A binder for this HTH Mu-type domain-containing protein from Pseudomonadota faces a mixed chemical problem. The site combines aromatic and methionine side chains, which favor burial, with charged groups and loop backbone, which need polar partners when they lose contact with water. Here the binder is a nanobody (VHH).

Target sequence: MPAPVREALAQRELTAAYESRPDYQRNDYLGWIAAAKLEVTRAKRLAQMLDELARGDVYMNMIWRRRVPVR

Starting nanobody: QLQLVESGGGLVQAGGSLRLSCTASGSYHRIGWFRQGPGKEREFVAVISGSDGSTYYVDSVKGRFTISRDNAKNTLYLQMNSLKSEDTAVYYCAALVKDPDMTWYWGKGTRVTVSS

Numbering is sequential along each chain, with no antibody scheme. All structures and binding outcomes here are computational predictions, and none has been measured.

At the start, binder H29 and R30, in the first binding loop (CDR1), meet target D28 on a helix. The third loop (CDR3) reaches target W32 and R45, both helical, and the target loop from Y59 to M62. Binder V47 and Y56, flanking CDR2, rest against target Y24.

## Variant 1

What does H29->N + L96->I do to the starting design?

Predicted binding is weaker. Binder H29 hydrogen-bonds to target D28, while L96 in CDR3 only grazes the site. The variant cannot be placed reliably, so contacts do not reveal which replacement matters.

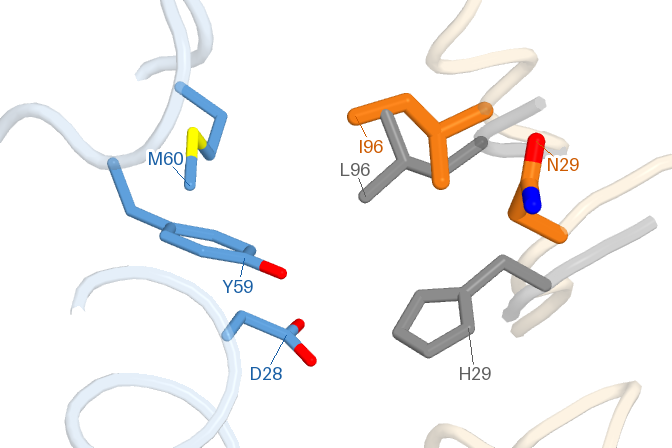
H29->N + L96->I, with old side chains in gray, new ones in orange, and target D28, Y59 and M60 in blue. Only one of the repeated predictions is pictured each time, with dashes for its possible hydrogen bonds; the text follows the consensus of the predictions, so the two can differ.

## Variant 2

How does H29->G + M102->R fare?

It underperforms in silico, with no dependable pose. Glycine removes the side chain that bonds to target D28, and arginine brings charge where methionine lies against target W32 and M60. Either could be costly.

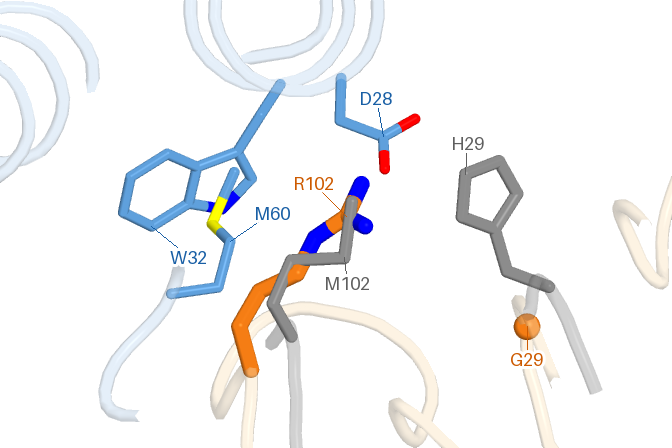
H29->G + M102->R beside target D28, W32 and M60.

## Variant 3

What follows from M102->F + W104->Y in CDR3?

The variant is a poorer predicted binder. Binder W104 covers target Y59 and M62 and hydrogen-bonds to the M60 backbone. Tyrosine may not reproduce that geometry, or rigid phenylalanine may fit awkwardly by target W32; the pose is too uncertain to tell.

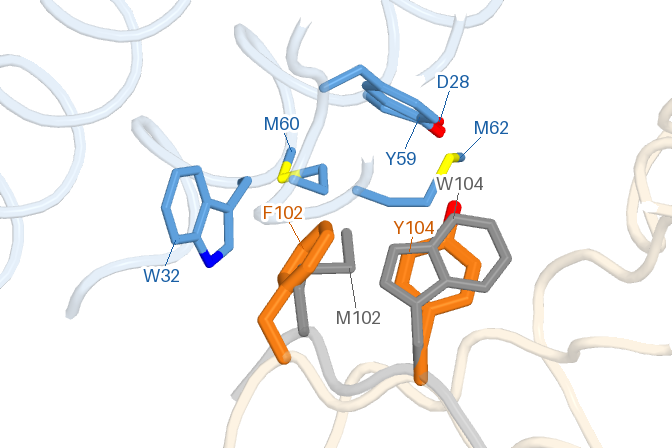
M102->F + W104->Y laid onto the earlier design's pose, with target W32, Y59, M60 and M62.

## Variant 4

Does R30->K, which keeps the positive charge, make a difference?

It is predicted to bind worse. Binder R30 lies against target Y24 and forms a salt bridge with D28. No reliable pose emerges with lysine, which suggests that arginine's reach and flat guanidinium group matter beyond charge.

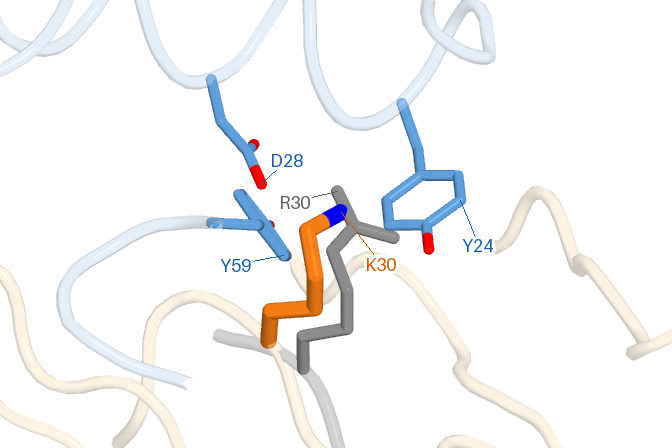
R30->K near target Y24, D28 and Y59.

## Variant 5

What is the effect of L96->Y + P100->A?

Predicted binding weakens. Binder L96 brushes target D28, Y59 and M60, and binder P100 scarcely reaches target R45, so the old contacts explain little. Added bulk or a looser loop might account for the uncertain pose.

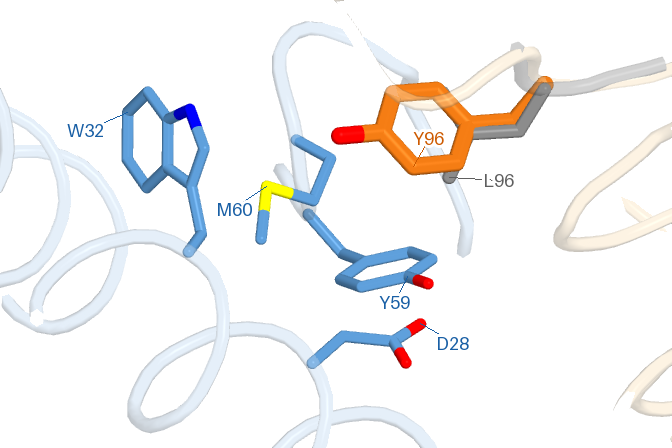
L96->Y among target D28, W32, Y59 and M60.

## Variant 6

How does L96->D + D101->G compare?

It is a poorer predicted binder, and its placement is unresolved. Glycine cannot keep binder D101's salt bridge to target R45, while the new aspartate may be repelled by target D28.

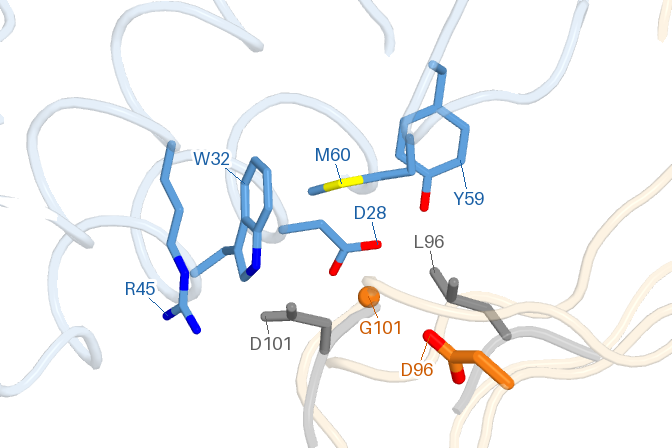
L96->D + D101->G superimposed on the earlier design's pose, with target D28, R45 and M60.

## Variant 7

What happens with V47->M + L96->H?

The pair underperforms in silico. Methionine is longer than the valine touching target Y24, and histidine puts a polar ring near target M60. Either might fit badly, but there is no trustworthy pose to check.

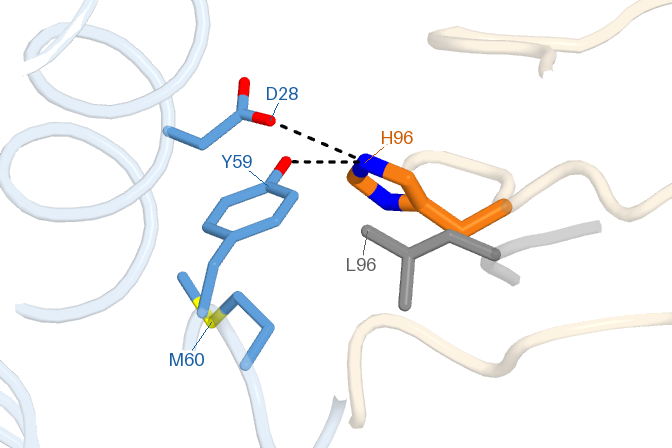
L96->H next to target D28, Y59 and M60.

## Variant 8

Where does M102->F + W104->Q lead?

It leads to weaker predicted binding and an unsettled pose. Glutamine can donate a hydrogen bond but lacks tryptophan's broad face for target Y59 and M62. Phenylalanine again prevents a clean reading.

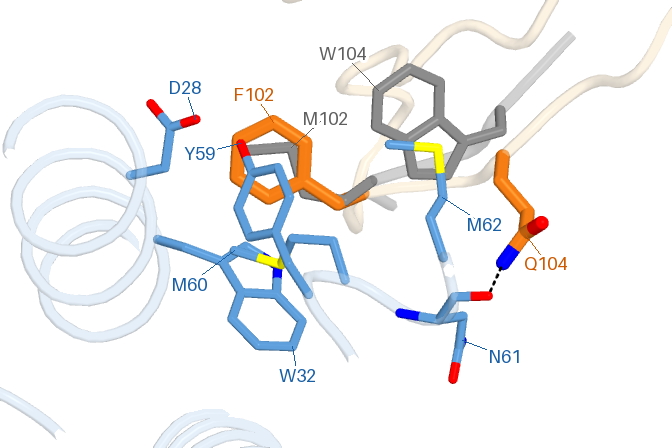
M102->F + W104->Q with target W32, Y59, M60 and M62.

## Variant 9

What does W104->S do alone?

The design is predicted to bind worse and has no convincing placement. Serine is probably too short either to cover target Y59 and M62 or to reach the M60 backbone.

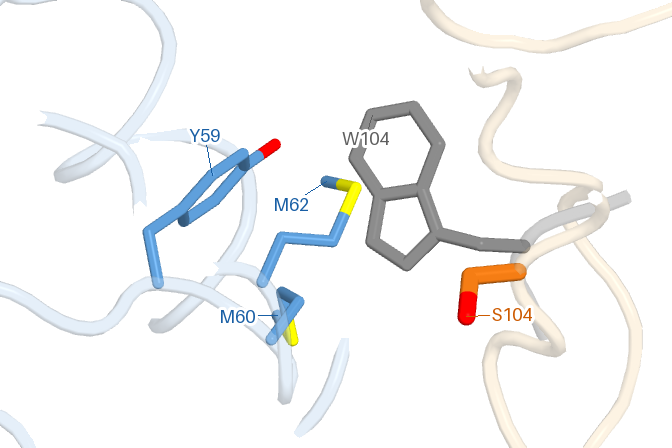
W104->S facing target Y59, M60 and M62.

## Variant 10

And what of W104->M?

This also underperforms in silico, leaving the pose in doubt. Methionine is hydrophobic but has neither a ring nor a side-chain NH, so the target loop appears to need more than a greasy partner.

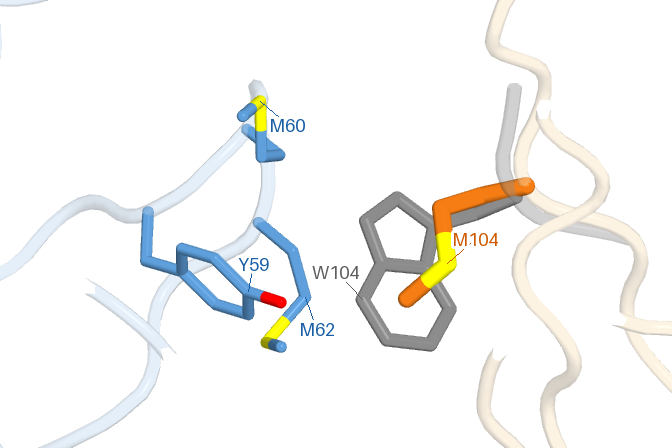
W104->M overlaid on the earlier design's pose, by target Y59, M60 and M62.

## Variant 11

How does the design respond to V47->T + D99->E?

Predicted binding is stronger, and this becomes the best design so far. Threonine keeps valine's contact with target Y24. Binder D99 has no steady partner, whereas the longer E99 forms a salt bridge with target R45, and binder D101 loses its own.

Binder K98 also gains a hydrogen bond to the backbone of target D28, and binder F44 moves from target W64 to Y24. Glutamate's reach is a plausible cause of the gain, but the replacements are not separated.

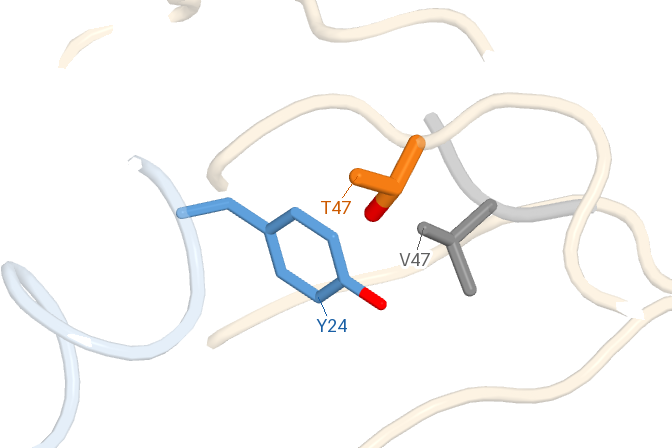
V47->T against target Y24.

## Variant 12

With T47 and E99 carried forward, what does M102->V do?

It is a far better predicted binder and becomes the best design so far. Like methionine, valine touches target W32, M60 and N61, but its backbone now hydrogen-bonds to N61. Binder K98 also gains contact with target M60. A compact, branched side chain may let CDR3 settle closer while keeping hydrophobic contact.

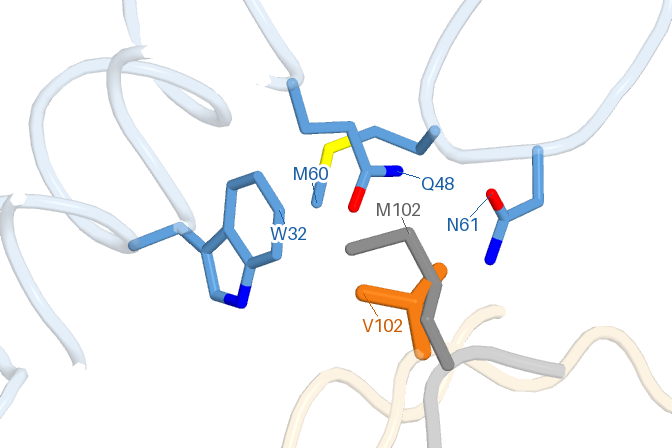
M102->V amid target W32, Q48, M60 and N61.

## Variant 13

How does R30->K behave in this new setting?

Predicted binding is far weaker. Arginine contacts target Y24 and pairs with D28, whereas the lysine variant again cannot be positioned with confidence. The same direction in both settings supports a need for arginine's shape.

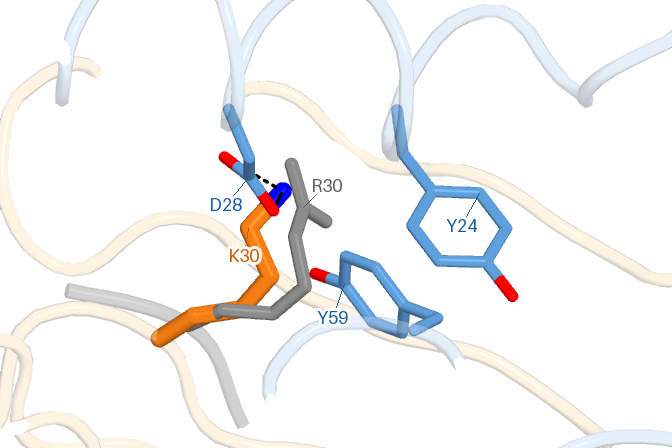
R30->K alongside target Y24, D28 and Y59.

## Variant 14

What comes of E99->D + V102->M, which restores the starting residues there?

The variant is predicted to bind far worse. The salt bridge to target R45 and the backbone bond to target N61 disappear, as does binder K98's bond to the target D28 backbone. New hydrogen bonds from binder H29 and P100, to target D28 and R45 respectively, apparently do not compensate.

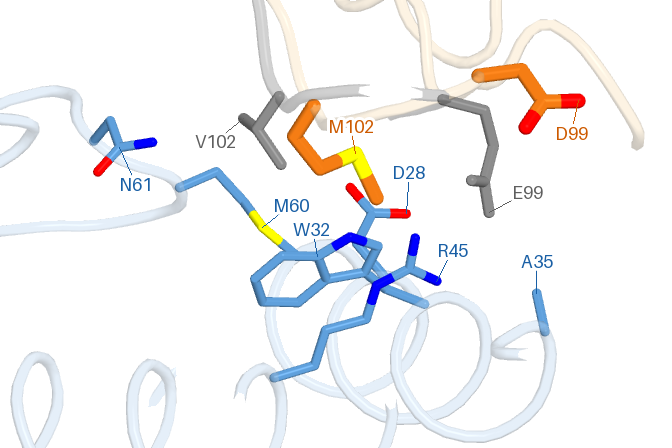
E99->D + V102->M with target W32, R45, M60 and N61.

## Variant 15

What is the result of T47->W + E99->W?

It underperforms greatly in silico and yields no credible pose. Tryptophan at binder position 99 cannot form a salt bridge with target R45, and at 47 it may crowd target Y24.

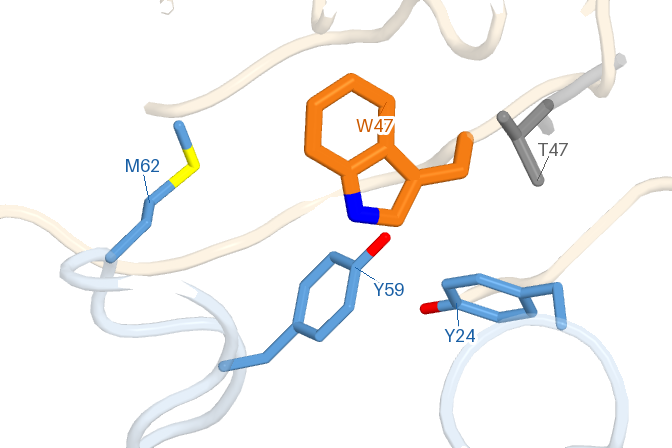
T47->W near target Y24, Y59 and M62.

## Variant 16

How does E99->D + V102->F turn out?

It is a much poorer predicted binder. Phenylalanine touches target D28, W32 and M60, but the pose shifts and the bond to N61 is lost. Aspartate again has no steady contact. Bulk at 102 and short reach at 99 may both contribute.

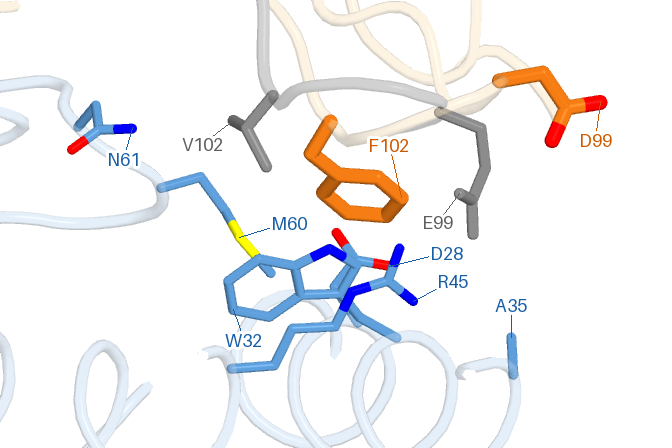
E99->D + V102->F beside target D28, W32, R45, M60 and N61.

## Variant 17

What does Y56->W + K98->M change?

It outperforms the best design so far in silico and takes its place. Tryptophan keeps tyrosine's contacts with target P22 and Y24, using a larger ring. Methionine gives up lysine's salt bridge and hydrogen bond to target D28 yet still lies against D28, W32 and M60. An uncharged chain may be cheaper to bury there, though either replacement could supply the gain.

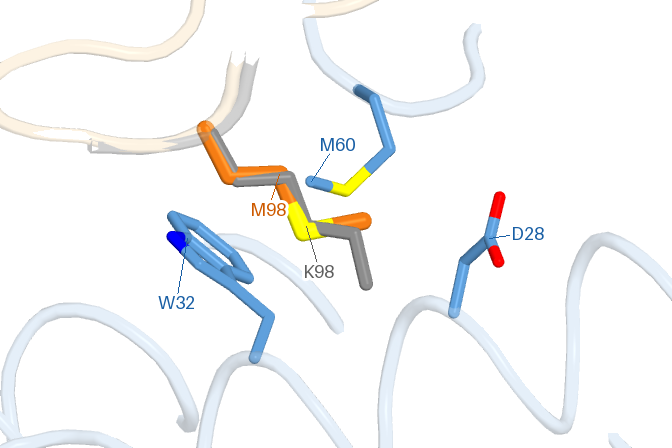
K98->M against target D28, W32 and M60.

## Variant 18

From this design, how does M98->K + W104->S fare?

Predicted binding is much weaker, with no secure pose. Charge returns beside target W32 and M60, and the ring covering target Y59 and M62 is gone. Variant 9 implicates serine, but lysine may add to the loss.

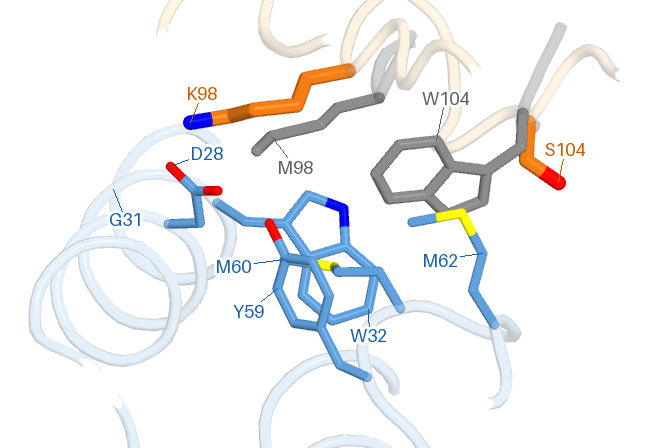
M98->K + W104->S with target D28, W32, Y59, M60 and M62.

## Variant 19

What follows from L96->I + V102->S?

The design is predicted to bind far worse. Isoleucine preserves the contact that leucine now makes with target M60. Serine touches only target W32, losing M60 and the backbone bond to N61. This suggests that small size alone is insufficient at 102, although isoleucine's part is not isolated.

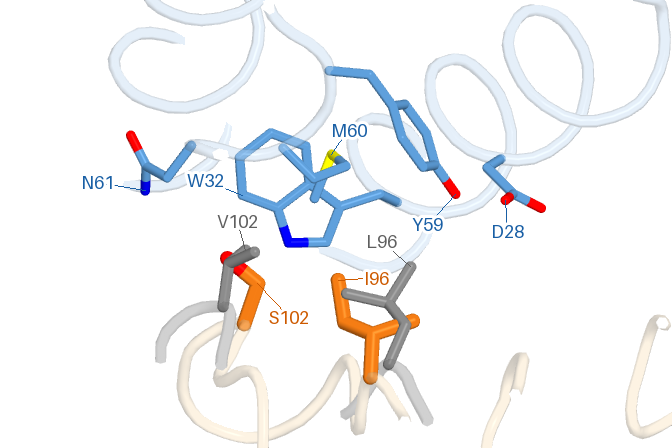
L96->I + V102->S near target W32, Y59, M60 and N61.

## What the target wants

The best design overall is variant 17, carrying V47->T + Y56->W + K98->M + D99->E + M102->V. It is predicted to bind far better than the start, with a confidently modelled interface.

Final nanobody: QLQLVESGGGLVQAGGSLRLSCTASGSYHRIGWFRQGPGKEREFVATISGSDGSTWYVDSVKGRFTISRDNAKNTLYLQMNSLKSEDTAVYYCAALVMEPDVTWYWGKGTRVTVSS

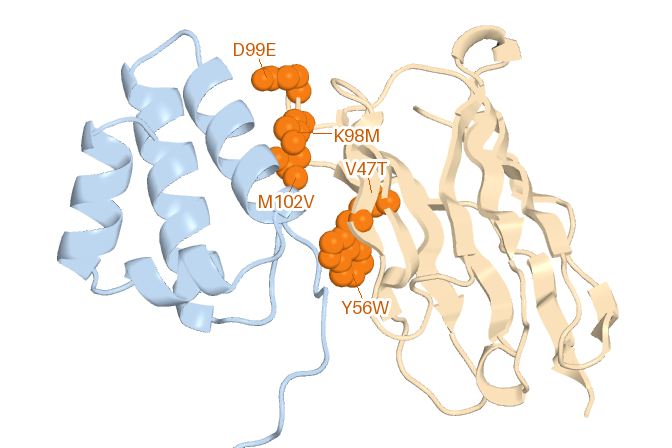
The final complex, with the target pale blue, the binder pale orange and side chains that differ from the start as orange spheres.

The predictions favor a hydrophobic core with well-placed polar partners. Single replacements give the clearest evidence: arginine at binder position 30 for target Y24 and D28, tryptophan at 104 for target Y59, M62 and the M60 backbone, and compact valine at 102 for target W32, M60 and N61.

Paired replacements lend less direct support to glutamate at binder position 99 for target R45, methionine at 98 for target W32 and M60, and threonine at 47 and tryptophan at 56 around target Y24. Binder L96 adds contact with target M60, while the unchanged framework aromatics F34, F44 and W106 cover target M62 and Y24.

The predictions disfavor lysine at binder position 30 and giving up tryptophan at 104. More tentatively, they argue against bulky or polar side chains at 102, shortening or removing the acid at 99, large residues at 47, and replacing leucine at 96.